Editing an antibody Fv against a putative pterin-4-alpha-carbinolamine dehydratase

The starting design is an antibody Fv modelled on a largely helical face of its target, a putative pterin-4-alpha-carbinolamine dehydratase from Alcaligenaceae. Every structure and binding outcome here comes from computation, not experiment.

Target: MTILTLDALRAAYSLPQEGGKALGDAAIAEQLSVLPAWSYTDGAIRREYKFNDYYETIAFVNAIAWIIHREDHHPDLTVSYNRVGVAFNTHSVNGISINDFIAAAKLDMVFDR

Starting design: VH: QVQLVQSGAEVKKPGSSVKVSCKASGGSFRKYIISWVRQAPGQGLEWMGGILPLAGRTNYAQKFQGRVTITADESTSTAYMELSSLRSEDTAVYYCARNLNFSRSGFGLDVWGQGTMVTVSS VL: QSVLTQPPSVSGAPGQRVTISCTGGNSNIGRLLGIHWYQQLPGAAPKLLIYGNNKRPSGVPDRFSGSQSGTSASLAITGLQADDEADYYCQSYDVIDGVGFFGGGTQLTVL

Predicted complex (target, then binder):
């Protein structure tokens, strides 16, 4: 199974998943290897980001809104005082697609200083 | 150390278009929002729109929707703003500006270009 | 579209303190990401003074400070200097629509 590198994910843009198939569990596990802070549970890839205060937390929610703008590819967000939990899946394939990893890689890139 | 350098002044006729460039140097380009702000002579600042090159995402102020196009070329670290169907009231200085680290610091514009005067006259 | 209202002008004597207000009418006044403040000297590009209501970028002296209460934000300048004579703008940002808004600007005169 050929996976995309972290640099390739960061350079890619999401494409409509034209009735395509969800990635299988083995493909998900392989692709997650380039995103070590993310996990696969409950039908989604997930990460929790931590911040110093509420201002930074909300600033990151704004960053998510700028990065993710497709109707069929929305994160589920849990926002607390100093944390944002992010869960990605792709509703049009009822599972995980490469678009979920592209989004995760771009969020990590923006989060990193 | 980050600098934004804009293209030179332009004189345009009503009904034409103008495209202003904004070249970034001294820092990462693709993960920051480049905003465009204009200022007519003797008037205040007016936000026009912005682009996040990493996502290919653009947002425009409602006033300019349909007339403004903002693009970016990551290979040259250059953003562009094109305003079409120019009118005399579009005469202004056009600035590009970059946000702070917006993932933690929000949308404050901490680096500004020198400005580009665009004059629309018949 | 949000409207940010600033007084057209304020004045103060050297060494004094002035404040400049920025009020959002029935619209949010930077509630999620706060209000940003800019100084524009004659003939120059704007310069960021304050972001997120009260945070100073590196290099901005602490005699510039910001605060927010209710639907209003304020920029305070203490120890006025002749070089502070400039236009000052507030800005808010709508997180949902991803758009910014500037106030109309305030001309500060140092007498």
């Amino acid at each position: 199974m050929t996976i995309l590198t972290l640099d390739a994910l960061r350079a890619a843009y999401s494409l409509p998943q034209e009735g395509g198939k969800a990635l299988g569990d083995a493909a998900i596990a392989e692709q997650l290897s380039v995103l070590p802070a993310w996990s696969y549970t409950d039908g989604a890839i997930r990460r929790e980001y931590k911040f110093n205060d509420y201002y930074e937390t909300i600033a990151f929610v704004n960053a998510i809104a700028w990065i993710i703008h497709r109707e069929d590819h929305h994160p589920d967000l849990t926002v607390s005082y100093n944390r944002v939990g992010v869960a990605f899946n792709t509703h049009s394939v009822n599972g995980i697609s490469i678009n979920d990893f592209i989004a995760a890689a771009k969020l990590d890139m923006v989060f990193d200083r | 150390q980050v600098q934004l350098v804009q293209s030179g002044a332009e004189v345009k006729k009503p009904g034409s278009s103008v495209k202003v460039s904004c070249k970034a140097s001294g820092g990462s380009f693709r993960k920051y929002i480049i905003s465009w702000v204009r200022q007519a002579p003797g008037q205040g600042l007016e936000w026009m729109g912005g682009i996040l090159p990493l996502a290919g995402r653009t947002n425009y102020a409602q006033k300019f929707q349909g007339r403004v196009t903002i693009t970016a070329d990551e290979s040259t670290s250059t953003a562009y703003m094109e305003l079409s169907s120019l009118r005399s009231e579009d005469t202004a200085v056009y600035y590009c500006a970059r946000n702070l680290n917006f993932s933690r610091s929000g949308f404050g514009l901490d680096v500004w270009g020198q400005g580009t005067m665009v004059t629309v006259s018949s | 579209q949000s409207v940010l209202t600033q007084p057209p002008s304020v004045s103060g004597a050297p060494g004094q303190r002035v404040t400049i207000s920025c009020t959002g009418g029935n619209s949010n006044i930077g509630r999620l990401l706060g209000i940003h403040w800019y100084q524009q000297l004659p003939g120059a590009a704007p310069k960021l003074l304050i972001y997120g209501n009260n945070k100073r970028p590196s290099g901005v002296p602490d005699r510039f400070s910001g605060s927010q209460s209710g639907t209003s934000a304020s920029l305070a300048i203490t120890g006025l200097q002749a070089d502070d004579e400039a236009d000052y703008y507030c800005q808010s940002y709508d997180v949902i629509d991803g758009v910014g808004f500037f106030g109309g600007g305030t001309q500060l005169t140092v007498l």

HC and LC mark the binder's heavy and light chains, each numbered sequentially; residues without either label belong to the target. HC Ile33, HC Leu52, HC Arg57 and HC Asn59 surround Trp66, while the third HC loop lies against Glu56, Phe60, Ala63, Val110 and Phe111. The LC covers Tyr55, Ile58, Ala59 and Asn62. Each mutant is built on the best design so far, called the reference, and compared with it.

1. With leucine in place of HC Lys31 and aspartate in place of HC Tyr32, predicted binding is better than that of the starting design. The lysine hydrogen-bonds to the Asp112 backbone; the leucine instead rests on Met109 and Arg113 and bonds to the latter through its own backbone. The aspartate forms a salt bridge with Arg113, where the tyrosine has no lasting contact. HC Leu54 leaves Met109, but HC Arg104 no longer crowds Arg113 with a like charge. Better charge matching plausibly helps, and both edits carry forward.

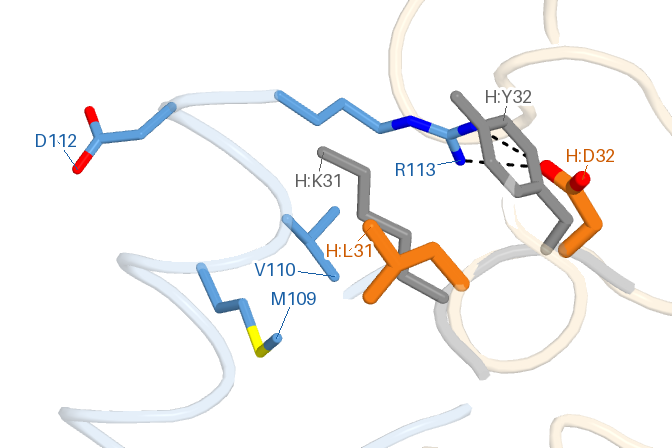
Leucine in place of HC Lys31 and aspartate in place of HC Tyr32 near Met109, Asp112 and Arg113, with old side chains gray, new ones orange and target residues blue. Each close-up shows one of several predicted models, with close polar atoms joined by dashes; only those that persist from model to model count as bonds in the text.

2. The mutant with proline in place of LC Lys55 and methionine in place of LC Ile96 is expected to bind far less avidly than the reference. Proline gives up the lysine's packing against Tyr55, and neither side chain at LC position 96 engages the target steadily. LC Leu33 also stops packing against Tyr55, and LC Tyr93 releases Asn62. These losses seem to outweigh new HC contacts with Met109 and Asn62. Neither edit is kept.

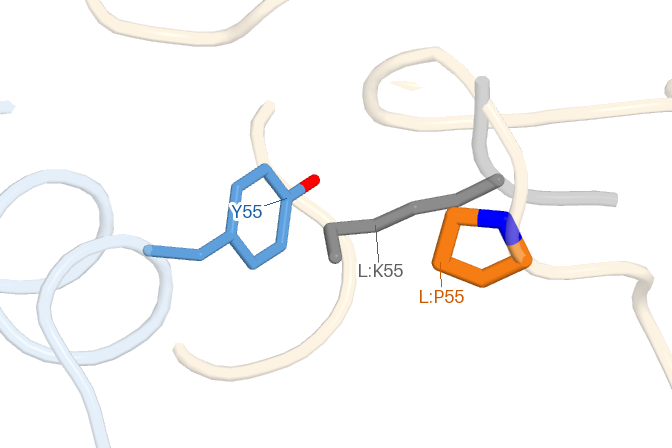
Proline in place of LC Lys55, beside target Tyr55.

3. With arginine in place of HC Gly56 and methionine in place of LC Tyr93, interaction is predicted to be favoured over the reference. Arginine lies against Tyr13, which glycine only grazes, while methionine forfeits the tyrosine's hydrogen bonds to Asn62 and Trp66. Elsewhere, HC Arg30 bonds to Tyr13, HC Ser103 bonds to the Val110 backbone, and HC Phe107 settles against Asn62. Together these gains apparently cover the loss, and this mutant becomes the reference.

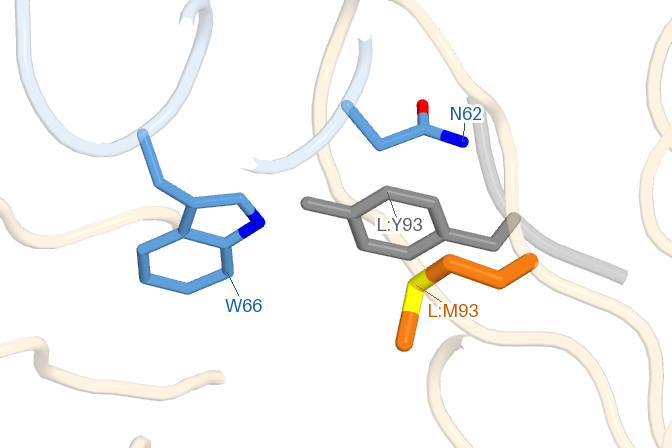
Methionine in place of LC Tyr93, with Asn62 and Trp66.

4. The binder bearing glutamate in place of HC Arg30 and glutamine in place of LC Val95 is predicted to underperform the reference by a wide margin. Arginine hydrogen-bonds to Tyr13 and the Arg10 backbone, whereas glutamate, whose charged side chain cannot donate such bonds, merely brushes Met109. Glutamine keeps little of the valine's packing against Asn62. Either loss could matter, although HC Leu54 regains Met109. The reference stands.

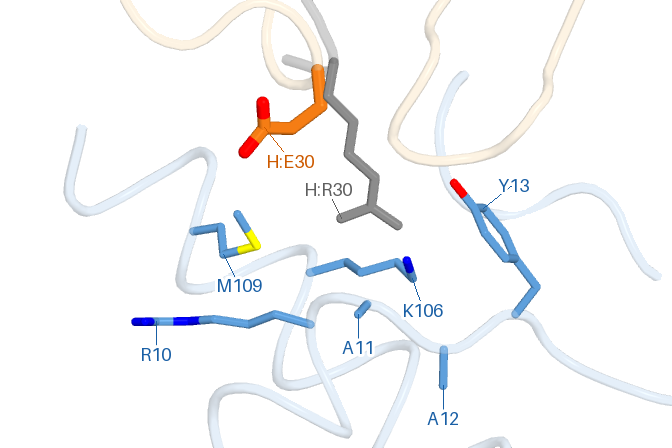
Glutamate in place of HC Arg30, near Arg10, Tyr13, Lys106 and Met109.

5. For lysine in place of HC Leu31 and methionine in place of LC Gly98, the computed outcome against the reference is strongly negative for binding. The mutant cannot be placed reliably, so its contacts are unknown. Restoring lysine may disturb packing on Met109 and Arg113, or methionine may not fit where glycine skims Trp66. Both edits are dropped.

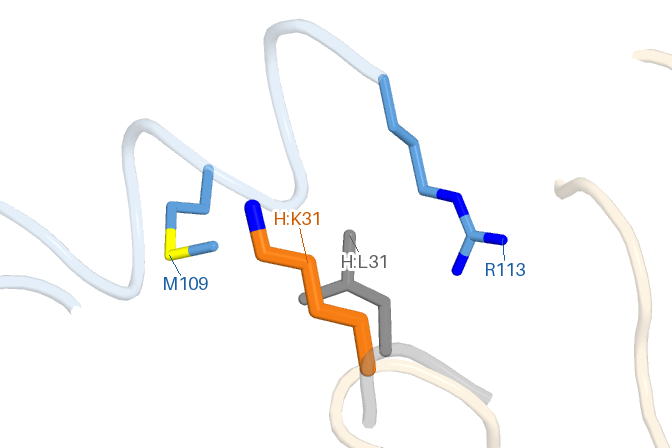
Lysine in place of HC Leu31, overlaid on the reference pose beside Met109 and Arg113.

6. Modelled binding with phenylalanine in place of HC Leu54 and leucine in place of HC Arg104 is far worse than that of the reference, which stays. In the reference, HC Leu54 sits against Ile67 and Lys106, while HC Arg104 lies along Glu56 and hydrogen-bonds to the Phe111 backbone. Leucine offers neither arginine's reach nor its polar tip, but without a trustworthy pose the cause stays open.

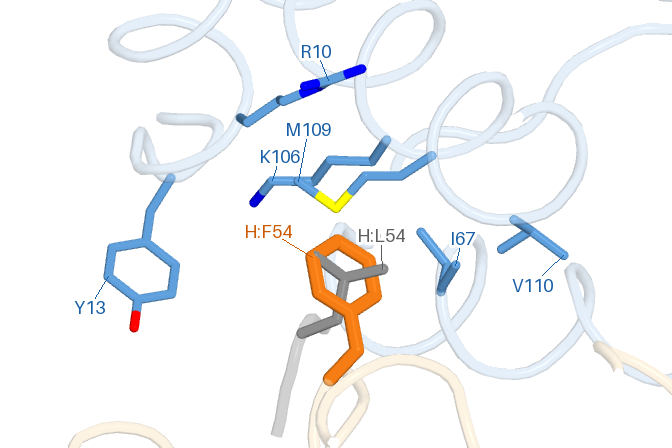
Phenylalanine in place of HC Leu54, among Tyr13, Ile67, Lys106, Met109 and Val110.

7. The mutant with tryptophan in place of HC Asn101 and valine in place of HC Arg104 is expected to bind much less avidly than the reference. No dependable binding position emerges. A bulky ring may crowd the spot where asparagine just reaches Arg113, and short valine is unlikely to reproduce the arginine's contacts with Glu56 and Phe111. Neither edit carries forward.

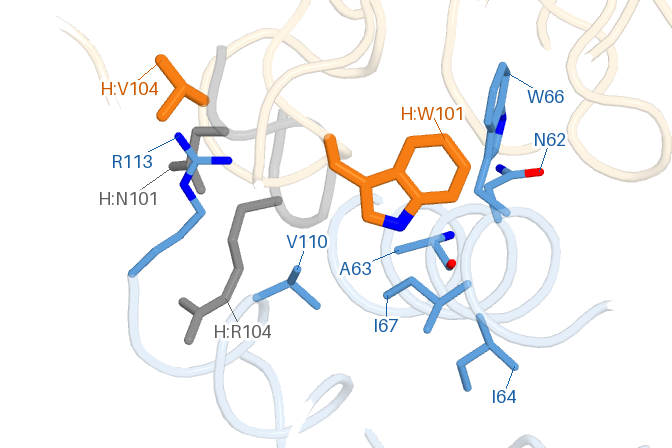
Tryptophan in place of HC Asn101 and valine in place of HC Arg104, overlaid on the reference pose near Ala63, Trp66, Val110 and Arg113.

8. With phenylalanine in place of HC Leu54 and isoleucine in place of LC Val95, interaction is predicted to be disfavoured, and the reference remains. Isoleucine meets Asn62 as valine does. Phenylalanine adds packing against Met109 and Val110, but its backbone hydrogen bond to Lys106 disappears, as does that of HC Pro53 to Tyr13. The larger ring may shift the loop. Since phenylalanine still allows a pose here, the steeper fall of mutant 6 may reflect losing HC Arg104.

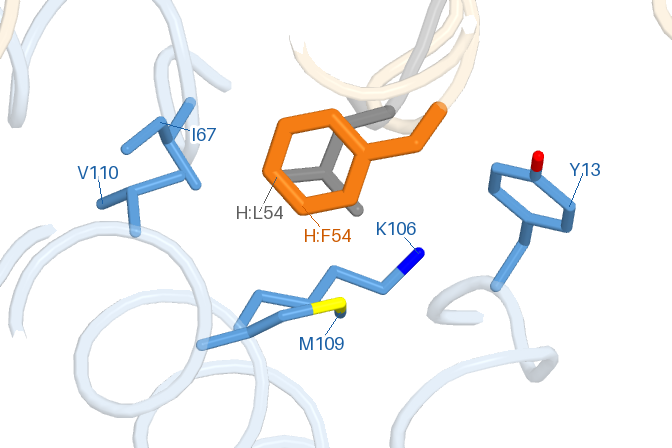
Phenylalanine in place of HC Leu54, with Tyr13, Ile67, Lys106, Met109 and Val110.

9. The binder bearing asparagine in place of HC Asp32 and aspartate in place of LC Gly52 falls far behind the reference in predicted binding. Its placement is uncertain. Neutral asparagine cannot keep the salt bridge to Arg113, and aspartate adds bulk and charge where glycine lightly touches Tyr55. Either may be responsible, and both are discarded.

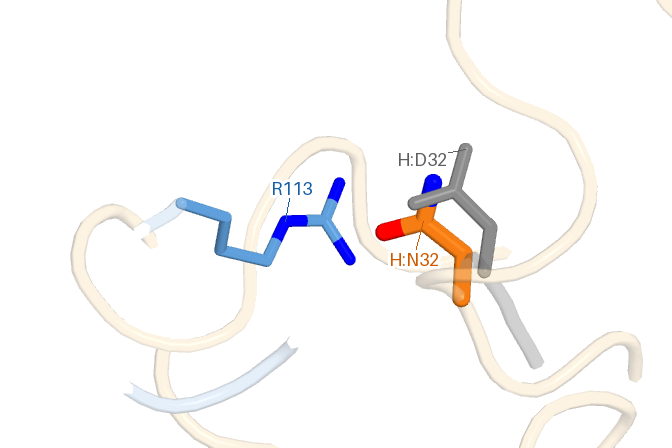
Asparagine in place of HC Asp32, overlaid on the reference pose beside Arg113.

10. For phenylalanine in place of HC Leu52 and proline in place of LC Leu33, the computed outcome is sharply negative for binding, so the reference holds. HC Leu52 normally nestles against Trp66 and Ile67; LC Leu33 contacts Tyr55, Ile58, Ala59 and Asn62, with a backbone hydrogen bond to Tyr55. Proline lacks a backbone NH and might break that bond, though there is no reliable pose to check.

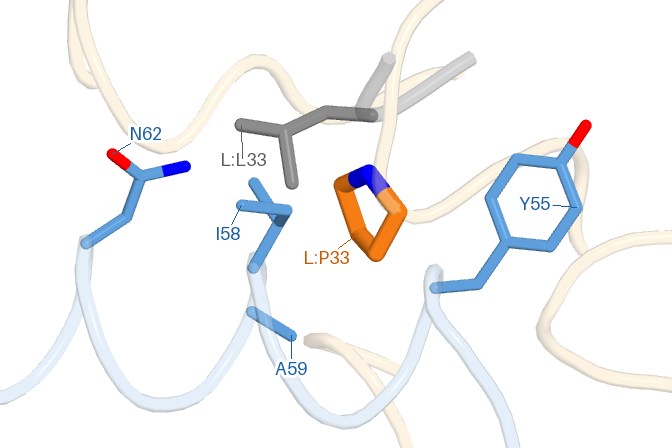
Proline in place of LC Leu33, among Tyr55, Ile58, Ala59 and Asn62.

11. Predicted binding with proline in place of HC Leu54 and threonine in place of HC Gly106 is far worse than that of the reference. The complex is too uncertain to read. Proline could distort the backbone that bonds to Lys106, while threonine may lack room where glycine passes Tyr55 and Ala59. Neither edit is retained.

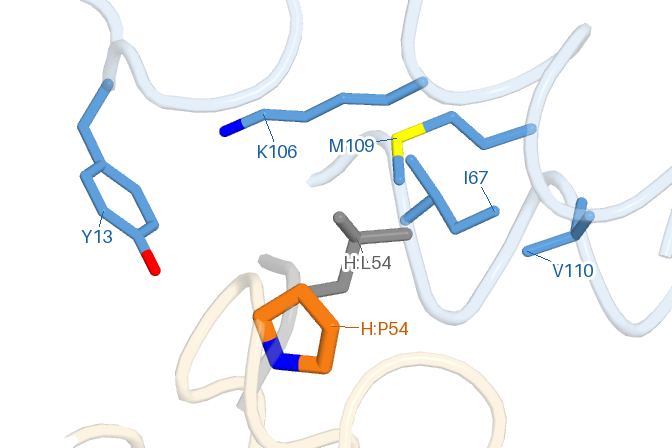
Proline in place of HC Leu54, overlaid on the reference pose near Tyr13, Ile67 and Lys106.

12. The mutant with methionine in place of both HC Asn59 and LC Leu32 is expected to bind more avidly than the reference. HC Met59 keeps the asparagine's contact with Trp66, and LC Met32 rests on Ile58, which leucine only grazes in the reference. Flexible, nonpolar side chains plausibly suit these hydrophobic partners, even though HC Leu54 loses its packing against Ile67. Both edits carry forward.

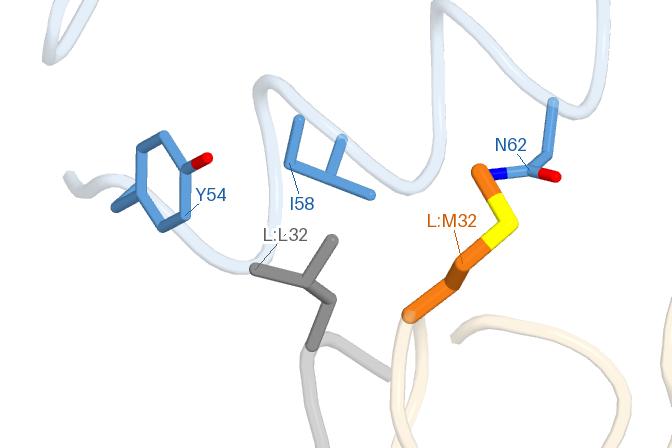
Methionine in place of LC Leu32, near Tyr54, Ile58 and Asn62.

13. With arginine in place of HC Phe107 and tryptophan in place of LC Gly52, interaction is predicted to be heavily disfavoured relative to the reference. No convincing pose is found. Arginine puts a charge where a nonpolar ring leans on Asn62 and Trp66. Tryptophan, like the earlier aspartate, may be too large for the space near Tyr55. The reference is unchanged.

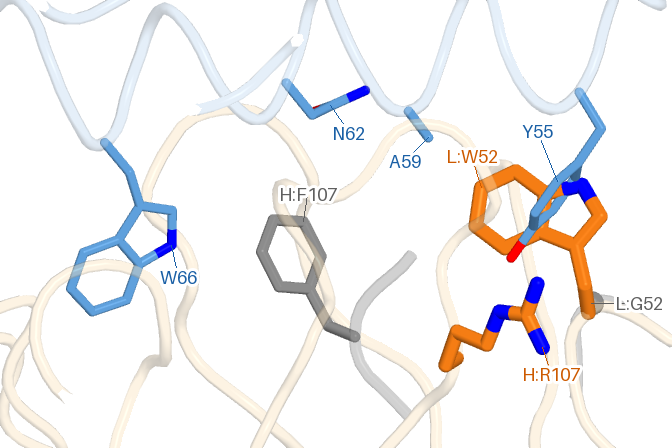
Arginine in place of HC Phe107 and tryptophan in place of LC Gly52, overlaid on the reference pose with Tyr55, Ala59, Asn62 and Trp66.

14. The binder bearing valine in place of HC Arg104 and tyrosine in place of LC Leu33 is predicted to underperform the reference severely. Its contacts cannot be assigned with confidence. Valine again removes the arginine that meets Glu56 and Phe111, and tyrosine may overfill the leucine's site between Tyr55 and Asn62. Both edits are set aside.

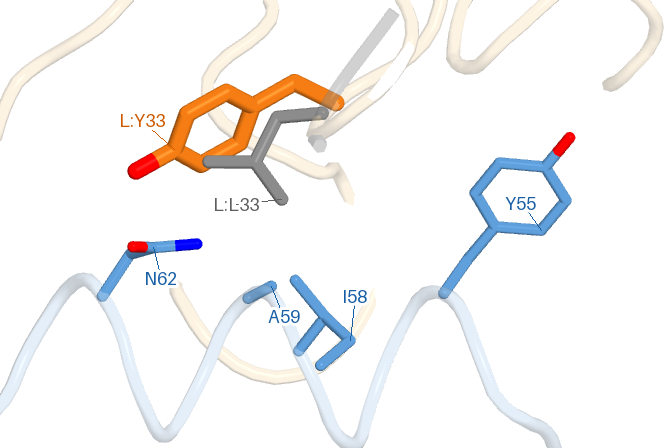
Tyrosine in place of LC Leu33, among Tyr55, Ile58, Ala59 and Asn62.

The best design overall is mutant 12, which includes the edits of mutants 1 and 3. Its predicted binding is far better than that of the starting design, and its interface is modelled with confidence.

Final design: VH: QVQLVQSGAEVKKPGSSVKVSCKASGGSFRLDIISWVRQAPGQGLEWMGGILPLARRTMYAQKFQGRVTITADESTSTAYMELSSLRSEDTAVYYCARNLNFSRSGFGLDVWGQGTMVTVSS VL: QSVLTQPPSVSGAPGQRVTISCTGGNSNIGRMLGIHWYQQLPGAAPKLLIYGNNKRPSGVPDRFSGSQSGTSASLAITGLQADDEADYYCQSMDVIDGVGFFGGGTQLTVL

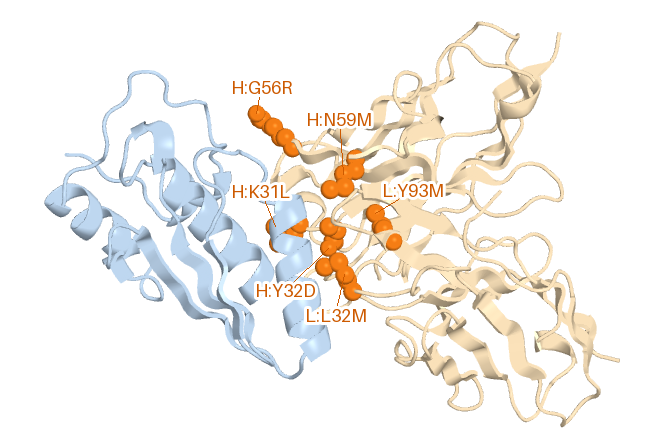
The whole final complex, with the target pale blue, the binder pale orange and side chains that differ from the start as orange spheres.

Because the edits come in pairs, preferences at single positions are inferences. Near Arg113, the predictions favour an acidic partner, HC Asp32, beside nonpolar HC Leu31, which also covers Met109. Around Tyr13 they favour long side chains that can bond or pack, as HC Arg30 and HC Arg56 do. Trp66 suits hydrophobic neighbours such as HC Leu52, HC Met59 and HC Phe107. The patch from Tyr55 to Asn62 suits medium-sized nonpolar side chains, LC Met32, LC Leu33 and LC Val95, with LC Lys55 against Tyr55.

The predictions also favour keeping HC Arg104 against Glu56 and Phe111, and HC Leu54 with its backbone bond to Lys106. They argue against introducing proline into these contact loops, enlarging the glycines near Tyr55, neutralising the partner of Arg113, or trading backbone hydrogen bonds for extra bulk.